A methionine on a helix sits at the centre of this site on an acyl carrier protein from an unclassified Streptomyces, flanked by leucines and acidic residues. The binder is an antibody Fv, numbered sequentially along each chain. All structures and outcomes here are computed, with no measured affinity behind them.

Target: MVEAADTSSEAVFNQVVDVLVDELGVPRSKITPESHVFRDLGLDSLDLMTAVTLFEGRFGVTILDEDIGHMVVVQDAADVVLSKVRS

Starting design: VH: EVQLVESGGGVVQPGRSLRLSCAASGFTLSDHVMHWVRQAPGKGPEWVAVITGKGSLRHSADSVKGRFTISRDNSFNTLYLQMNSLGPEDTAVYYCARAEVLKGRRRRASALGFWGQGTLVTVSS VL: QSVLTQPPSVSGAPGQRVTISCTGSSSNIGDGSSFHWYQQLPGRAPKLLIFDDDERPSGVPDRFSGSKSGTSASLAITGLQTEDEAYYYCQSLDQSTSALVFGGGTKVTVL

Here is the predicted structure of the unmutated complex.
């Protein structure tokens, strides 16, 4: 029984945002589905590696190199996580 | 309590291979981004490679790309560096390092907060 | 040849102020990436001294301070003490290569 995660699209998006805010210190006001993870959120590529590691732990998933190529905006990150949770 | 202990260094001839290990204790390795960083005698550190917690995403410096491979075995809490086709330019102390997410005023920032003591690799003919 | 440029040495008497410069490019220091300083005592691994441009980890005295502007950064040590004699390295992320890059180091000598 997985009590920690709601796998709806909205719930996954909100949890991805929570990781960015709570763990990486991104101001919530900067985060929209269209926010660019580097340009708009001020993250660098090491921050992205850290975020991936945190998402893997939070959601119990494995994020692969080919998935990273699709993570340009926040919605992309949420979509990758959602696909892994549902697979 | 947190410890990183590198091993596997030594003297090798050019063209040979060597495998370094980094035994982690006091924390769960799979929760952390890990790095290898090397430092040639009298020089500044040079970043070598990074790996995500589950090991699926890895990246290495251009100077070692194709020759060095970072990996991990999380069941043994151990990080590895496989070094092939070694040359004199690879002579250095090799450190494993744990990325830390540190709480700052503006944001949390990732830095190399924990380093092992290093293992010396000497490539000599 | 280090991607980030530091002077090879600086010196000062006890109690004085010394500064260490670090110069990079628009692909590293100048792109807003995280920027850090490390202290390395003889025979030891580097130790994080300043993170995210100007933040001190717990246990680092407030006489150490950092700043960053444009493609350059500076570490200042005020009230210089004999135990500050060490090598100091700057570190940035280079976004064009996705690599961590370090300076060649600055030896601080206390006279």
């Amino acid at each position: 029984m997985v009590e920690a995660a709601d796998t709806s699209s909205e719930a996954v998006f909100n949890q991805v945002v929570d990781v960015l805010v709570d763990e990486l210190g991104v101001p919530r006001s900067k985060i929209t589905p269209e926010s660019h993870v580097f340009r708009d959120l001020g993250l660098d590529s090491l921050d992205l590696m850290t975020a991936v590691t945190l998402f893997e732990g939070r959601f119990g998933v494995t994020i692969l190199d080919e998935d990273i190529g699709h993570m340009v905006v926040v919605q992309d990150a949420a979509d990758v996580v959602l696909s892994k949770v549902r697979s | 309590e947190v410890q990183l202990v590198e091993s596997g260094g030594g003297v090798v001839q050019p063209g040979r291979s060597l495998r370094l290990s980094c035994a982690a204790s006091g924390f769960t390795l799979s929760d952390h981004v890990m790095h290898w960083v090397r430092q040639a005698p009298g020089k500044g550190p040079e970043w070598v490679a990074v790996i995500t917690g589950k090991g699926s995403l890895r990246h290495s410096a251009d100077s070692v790309k194709g020759r060095f491979t970072i990996s991990r075995d999380n069941s043994f809490n151990t990080l590895y560096l496989q070094m092939n086709s070694l040359g004199p330019e690879d002579t250095a102390v090799y450190y494993c390092a744990r990325a830390e997410v540190l709480k700052g005023r503006r944001r949390r920032a990732s830095a190399l907060g924990f380093w092992g003591q290093g293992t010396l690799v000497t490539v000599s003919s | 040849q280090s991607v980030l440029t530091q002077p090879p040495s600086v010196s000062g008497a006890p109690g004085q102020r010394v500064t260490i410069s670090c110069t990079g490019s628009s692909s590293n220091i100048g792109d807003g990436s995280s920027f850090h300083w490390y202290q390395q005592l003889p025979g030891r691994a580097p130790k994080l001294l300043i993170f995210d441009d100007d933040e001190r980890p717990s246990g680092v005295p407030d006489r150490f301070s950092g700043s960053k502007s444009g493609t350059s950064a500076s570490l200042a040590i005020t009230g210089l003490q004999t135990e500050d004699e060490a090598y100091y390295y700057c570190q940035s992320l280079d976004q064009s290569t996705s690599a961590l890059v370090f300076g060649g180091g600055t030896k601080v000598t206390v006279l």

At the start, heavy-chain V33, V50, T52 and L57 surround that methionine, target M49. CDR-H3 reaches target D22 to L24 and L46, while the light chain meets target D44 and S45. Each candidate is built on, and compared with, the best design so far, called the baseline.

## Candidate 1

Heavy-chain G53 hydrogen-bonds through its backbone to target T53, and heavy-chain R107 grazes target G42. What do G53N and R107K do together?

Prediction: The candidate is a far poorer predicted binder, and the modelling finds no reliable placement for it. A side chain at heavy-chain 53 may crowd the target helix, though the two mutations cannot be separated.

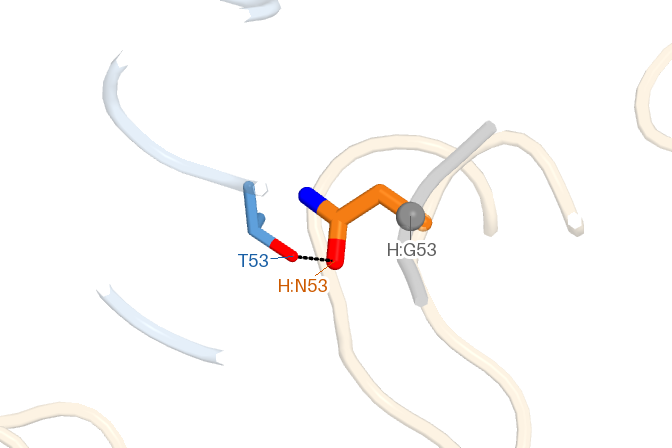
Heavy-chain G53N near target T53, with the old side chain gray, the new one orange and target residues blue. Here and below, any dashes link polar atoms that lie close in one sampled model; the text goes by what most predictions agree on, which may be fewer bonds.

## Candidate 2

Heavy-chain V33 rests on target M49, while heavy-chain D31 and light-chain S98 brush target T53 and S45, respectively. How do heavy-chain D31L and V33S fare with light-chain S98H?

Prediction: The set is predicted to be highly damaging, leaving the complex uncertain. A small polar serine plausibly covers methionine less well than valine does, but any of the three could contribute.

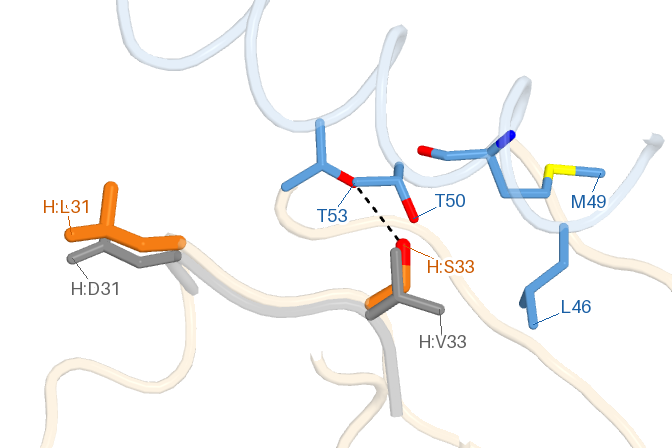
Heavy-chain V33S and D31L with target L46, M49, T50 and T53.

## Candidate 3

Light-chain L93 lies against target D44 and S45. What if L93D accompanies heavy-chain D31G and V33L, at the positions beside target T53 and M49?

Prediction: This candidate comes out behind. Heavy-chain L33 keeps target M49 and adds T50, and heavy-chain G31 still skims target T53. Light-chain D93, however, puts a negative charge near target D44 and D47, so repulsion is a likely cost.

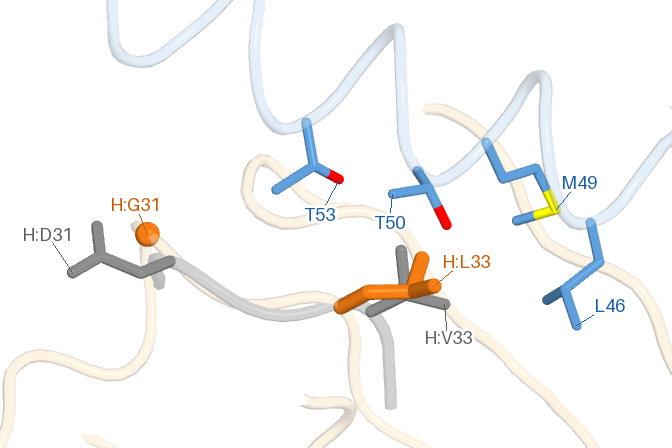
Heavy-chain V33L and D31G with target L46, M49, T50 and T53.

## Candidate 4

Heavy-chain S110, in CDR-H3, touches target L46. Does S110P suit this spot?

Prediction: Proline is predicted to be harmful. It still touches target L46, but the binder shifts: heavy-chain V101 gains target E23 and L54, while heavy-chain R108 loses its hydrogen bond to the target D22 backbone. Proline's rigid ring may reshape the loop.

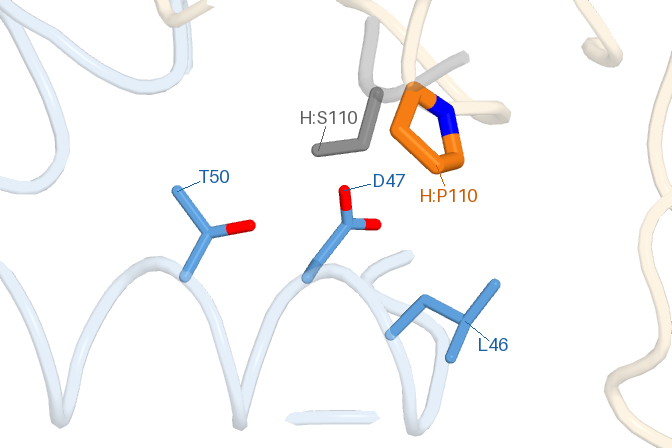
Heavy-chain S110P with target L46, D47 and T50.

## Candidate 5

Heavy-chain S56 contacts target L64, and heavy-chain S110 contacts target L46. What follows from S56N plus S110K?

Prediction: The pair makes a better predicted binder and becomes the baseline. Heavy-chain N56 stays on target L64, heavy-chain K110 forms a salt bridge with target D47, and heavy-chain T52 gains target V52. Charge pairing is an appealing explanation, although neither mutation is tested alone.

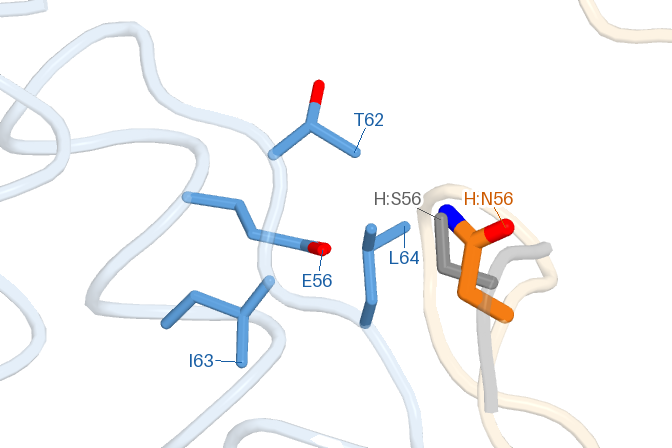
Heavy-chain S56N with target E56, T62, I63 and L64.

## Candidate 6

Heavy-chain K110 pairs with target D47; heavy-chain D31 and light-chain L100 lightly touch target T53 and L46, respectively. What about heavy-chain D31V and K110R with light-chain L100D?

Prediction: The combination falls far behind, even though heavy-chain R110 bridges both target D44 and D47. Heavy-chain V33 trades target M49 for T53, heavy-chain T52 loses target V52, and light-chain D100 sets a charge beside hydrophobic target L46. An extra salt bridge apparently cannot offset these changes.

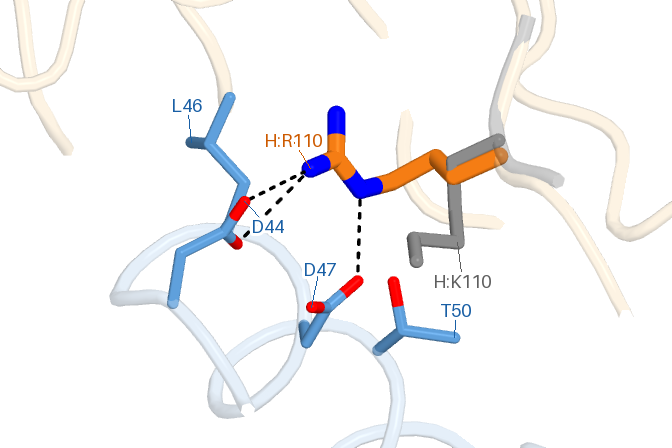
Heavy-chain K110R with target D44, L46, D47 and T50.

## Candidate 7

Heavy-chain N56 leans on target L64. What happens when N56G removes the side chain?

Prediction: The mutation is predicted to be advantageous and is carried forward. Heavy-chain G56 makes a backbone-to-backbone hydrogen bond with target D65, and heavy-chain L57 gains target I63, although heavy-chain K54 loses a hydrogen bond to the target V61 backbone. Glycine probably lets CDR-H2 settle closer to the target.

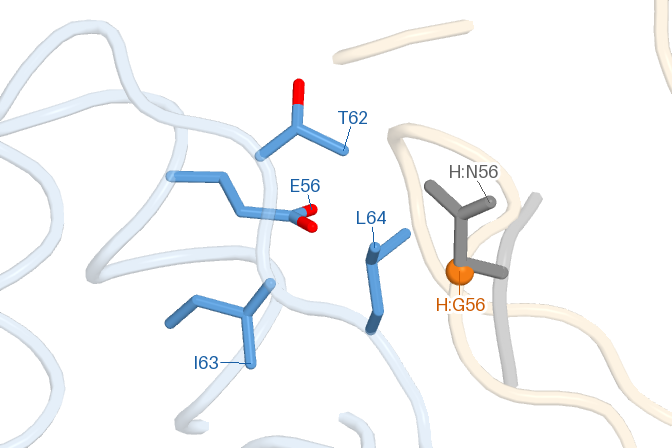
Heavy-chain N56G with target E56, T62, I63 and L64.

## Candidate 8

Heavy-chain G53 has its backbone bond to target T53, with acidic target E56 nearby. How does G53K do alone?

Prediction: Lysine is predicted to be very harmful, and no dependable complex emerges. With nothing else changed, this suggests that the position lacks room or needs a backbone shape that glycine adopts easily.

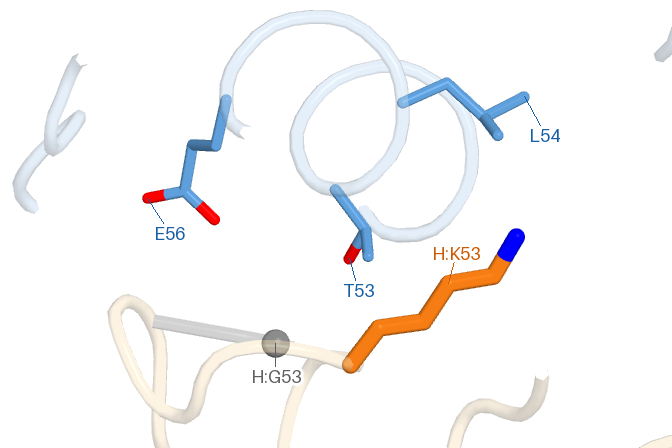
Heavy-chain G53K with target T53, L54 and E56.

## Candidate 9

Heavy-chain K54 lies on target E56 and T62, with a backbone hydrogen bond to the former. Heavy-chain A99 has no lasting contact, and heavy-chain R108 bonds to the target D22 backbone and touches target L24 and G25. What do K54G, A99L and R108F bring?

Prediction: The trio comes out ahead and forms the new baseline. Heavy-chain G54 keeps the backbone bond, and heavy-chain F108 covers target E23, L24 and G25. Heavy-chain L99 reaches target L46, which light-chain L93 releases. Added hydrophobic packing may explain the gain, but the credit cannot be divided.

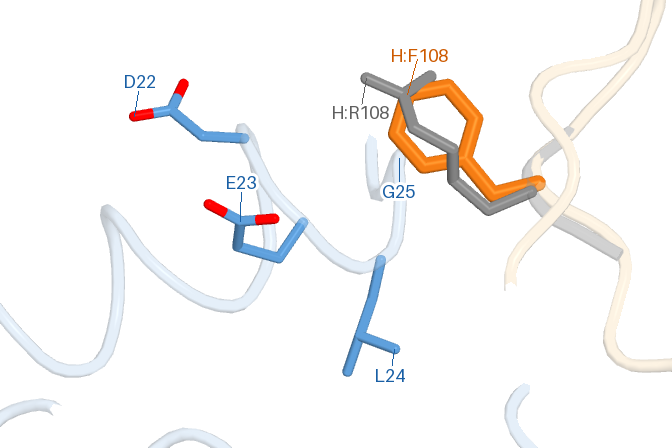
Heavy-chain R108F with target D22, E23, L24 and G25.

## Candidate 10

Heavy-chain D31 grazes target T53, heavy-chain V33 sits on target M49, and heavy-chain V101 skims target E23 and T50. How does the design respond to D31Y, V33A and V101Y?

Prediction: It becomes a much poorer predicted binder. Heavy-chain Y101 meets target L24 and T50 and hydrogen-bonds to target D47, while heavy-chain K110 gains a salt bridge with target D44. Yet heavy-chain A33 misses target M49, and light-chain L100 leaves target L46. Those hydrophobic losses may outweigh the additions.

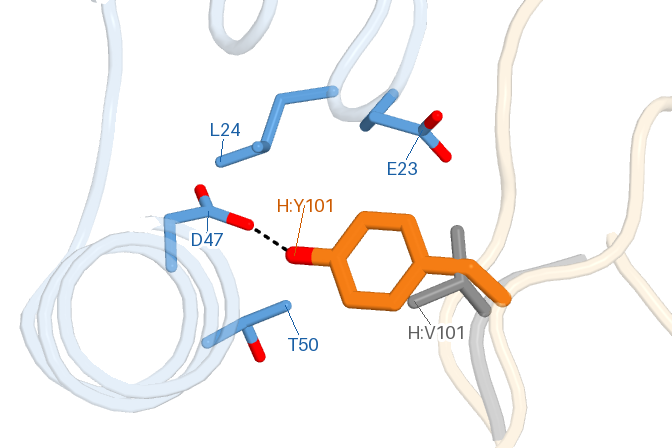
Heavy-chain V101Y with target E23, L24, D47 and T50.

## Candidate 11

Heavy-chain G53 is still bonded to target T53. What does the flat ring introduced by G53H do?

Prediction: The candidate lands far behind, without a trustworthy binding position. Histidine and lysine differ in shape and chemistry, so their shared result points to a need for glycine itself.

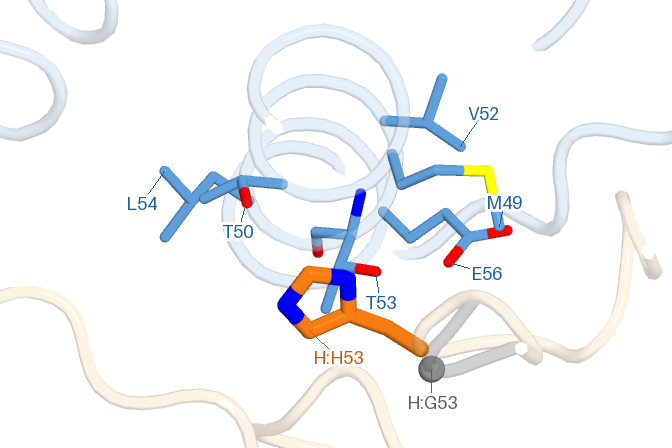
Heavy-chain G53H, laid onto the baseline's pose, with target M49, T50, V52, T53, L54 and E56.

## Candidate 12

Heavy-chain F108 spans target E23 to G25, and light-chain S98 just reaches target S45. Where do heavy-chain F108L and light-chain S98I leave the design?

Prediction: Together they are predicted to be damaging. Both new residues keep their predecessors' contacts, but light-chain L100 loses target L46. That loss may matter, though the contacts do not reveal which mutation is responsible.

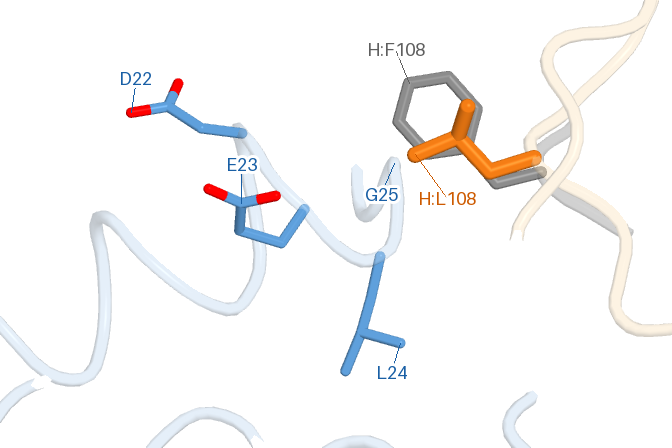
Heavy-chain F108L with target D22, E23, L24 and G25.

## Candidate 13

F108Y adds a hydroxyl to the heavy-chain ring lying on target E23, L24 and G25. Does it make a difference?

Prediction: Tyrosine is predicted to be tolerated, with about the same result, so the baseline keeps phenylalanine. The ring covers the same three residues, and the hydroxyl seems to add little.

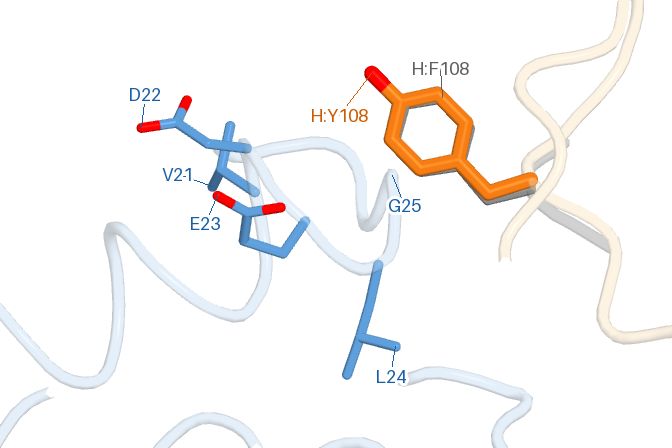
Heavy-chain F108Y with target V21, D22, E23, L24 and G25.

## Candidate 14

What if F108T replaces that heavy-chain ring, over target E23 to G25, with a small branched side chain?

Prediction: The candidate comes out roughly level, and the baseline stands. Heavy-chain T108 touches only target L24, while heavy-chain K110 adds packing against target D47. An aromatic ring therefore appears dispensable here.

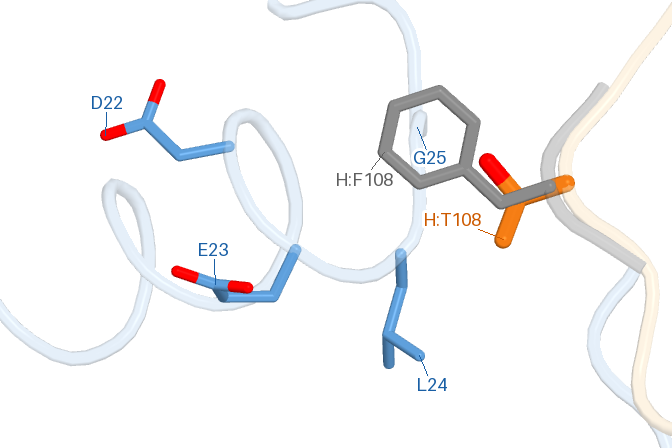
Heavy-chain F108T with target D22, E23, L24 and G25.

## Candidate 15

Heavy-chain L57 nestles among target M49, I63, L64, D65 and I68. What is the effect of L57W?

Prediction: Tryptophan is predicted to be harmless but no better, and leucine stays. Heavy-chain W57 keeps target M49, D65 and I68 while exchanging I63 and L64 for L48 and V52. This largely hydrophobic patch seems to accept either shape.

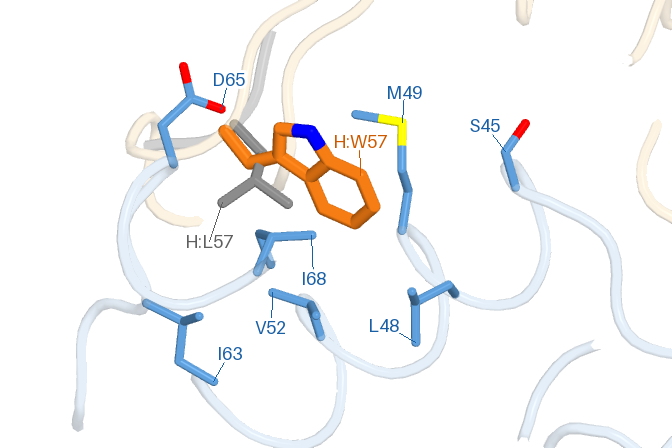
Heavy-chain L57W with target S45, L48, M49, V52, I63, D65 and I68.

## Candidate 16

Heavy-chain G56 bonds to the target D65 backbone, and light-chain L93 touches target D44. How do heavy-chain G56I and light-chain L93Y perform?

Prediction: The result is a far poorer predicted binder. Light-chain Y93 adds target L46 and a hydrogen bond to target S45, but heavy-chain I56 gives up the backbone bond and rests on target L64. Heavy-chain V33 and L57 both lose target M49, so either larger residue may be levering the binder off the helix.

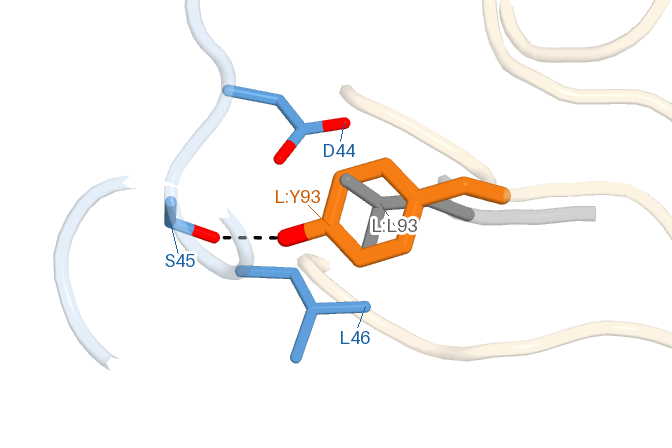
Light-chain L93Y with target D44, S45 and L46.

## Candidate 17

Heavy-chain D31 brushes target T53, heavy-chain G53 bonds to it, and heavy-chain F108 covers target E23 to G25. What comes of D31S, G53L and F108G?

Prediction: These mutations are predicted to be severely damaging, and the complex cannot be placed with confidence. G53L is the leading suspect given the other replacements of that glycine, though it is not isolated.

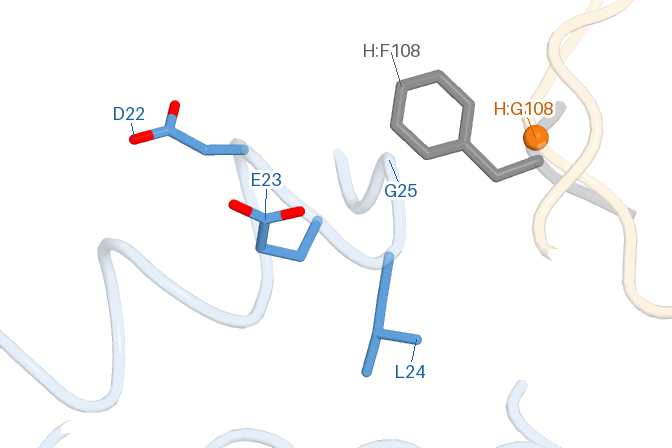
Heavy-chain F108G, laid onto the baseline's pose, with target D22, E23, L24 and G25.

## Candidate 18

Heavy-chain G54 bonds to target E56, heavy-chain L57 occupies the patch between target M49 and I68, and heavy-chain L99 touches target L46. What do G54L, L57E and L99I produce?

Prediction: The candidate comes out far behind. Heavy-chain L54 and I99 preserve the earlier contacts, but heavy-chain E57 loses target I63 and L64 and brings its charge close to target D65. Repulsion and reduced hydrophobic cover are the likely causes.

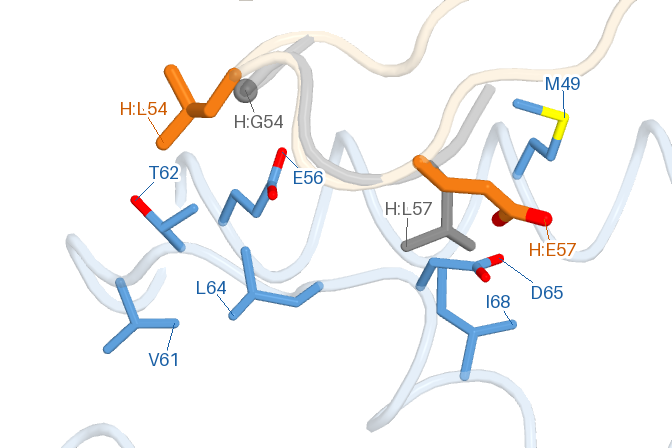
Heavy-chain L57E and G54L with target M49, E56, V61, T62, L64, D65 and I68.

## The resulting design

Candidate 9 is the best overall, a far better predicted binder than the start, with a confidently modelled interface. It carries heavy-chain K54G, S56G, A99L, R108F and S110K.

Sequence: VH: EVQLVESGGGVVQPGRSLRLSCAASGFTLSDHVMHWVRQAPGKGPEWVAVITGGGGLRHSADSVKGRFTISRDNSFNTLYLQMNSLGPEDTAVYYCARLEVLKGRRRFAKALGFWGQGTLVTVSS VL: QSVLTQPPSVSGAPGQRVTISCTGSSSNIGDGSSFHWYQQLPGRAPKLLIFDDDERPSGVPDRFSGSKSGTSASLAITGLQTEDEAYYYCQSLDQSTSALVFGGGTKVTVL

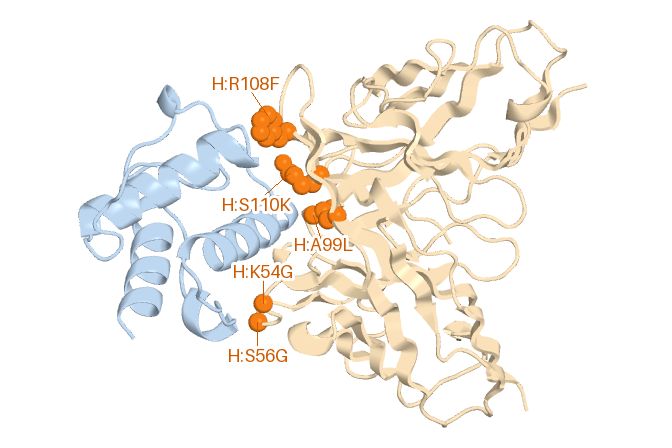
The whole final complex, with the target pale blue, the binder pale orange and side chains that differ from the start as orange spheres.

## What this target wants

The predictions favor hydrophobic cover for two target residues: M49, held by heavy-chain V33, V50, T52 and L57, and L46, met by heavy-chain L99 and light-chain L100. Heavy-chain 57 accepts leucine or tryptophan.

They also favor a glycine-rich CDR-H2, whose heavy-chain G53, G54 and G56 make backbone hydrogen bonds to target T53, E56 and D65. Single mutations support glycine at 53 and 56, while the evidence at 54 comes only from combinations.

At heavy-chain 110, the favored design has a lysine paired with target D47. Heavy-chain 108 is more permissive, with phenylalanine, tyrosine and threonine all reaching target L24 and faring alike.

The predictions argue against a side chain at heavy-chain 53 and proline at heavy-chain 110. Less directly, they discourage acidic residues facing target D44, D47, D65 or L46, and new polar contacts gained at the expense of packing on target M49.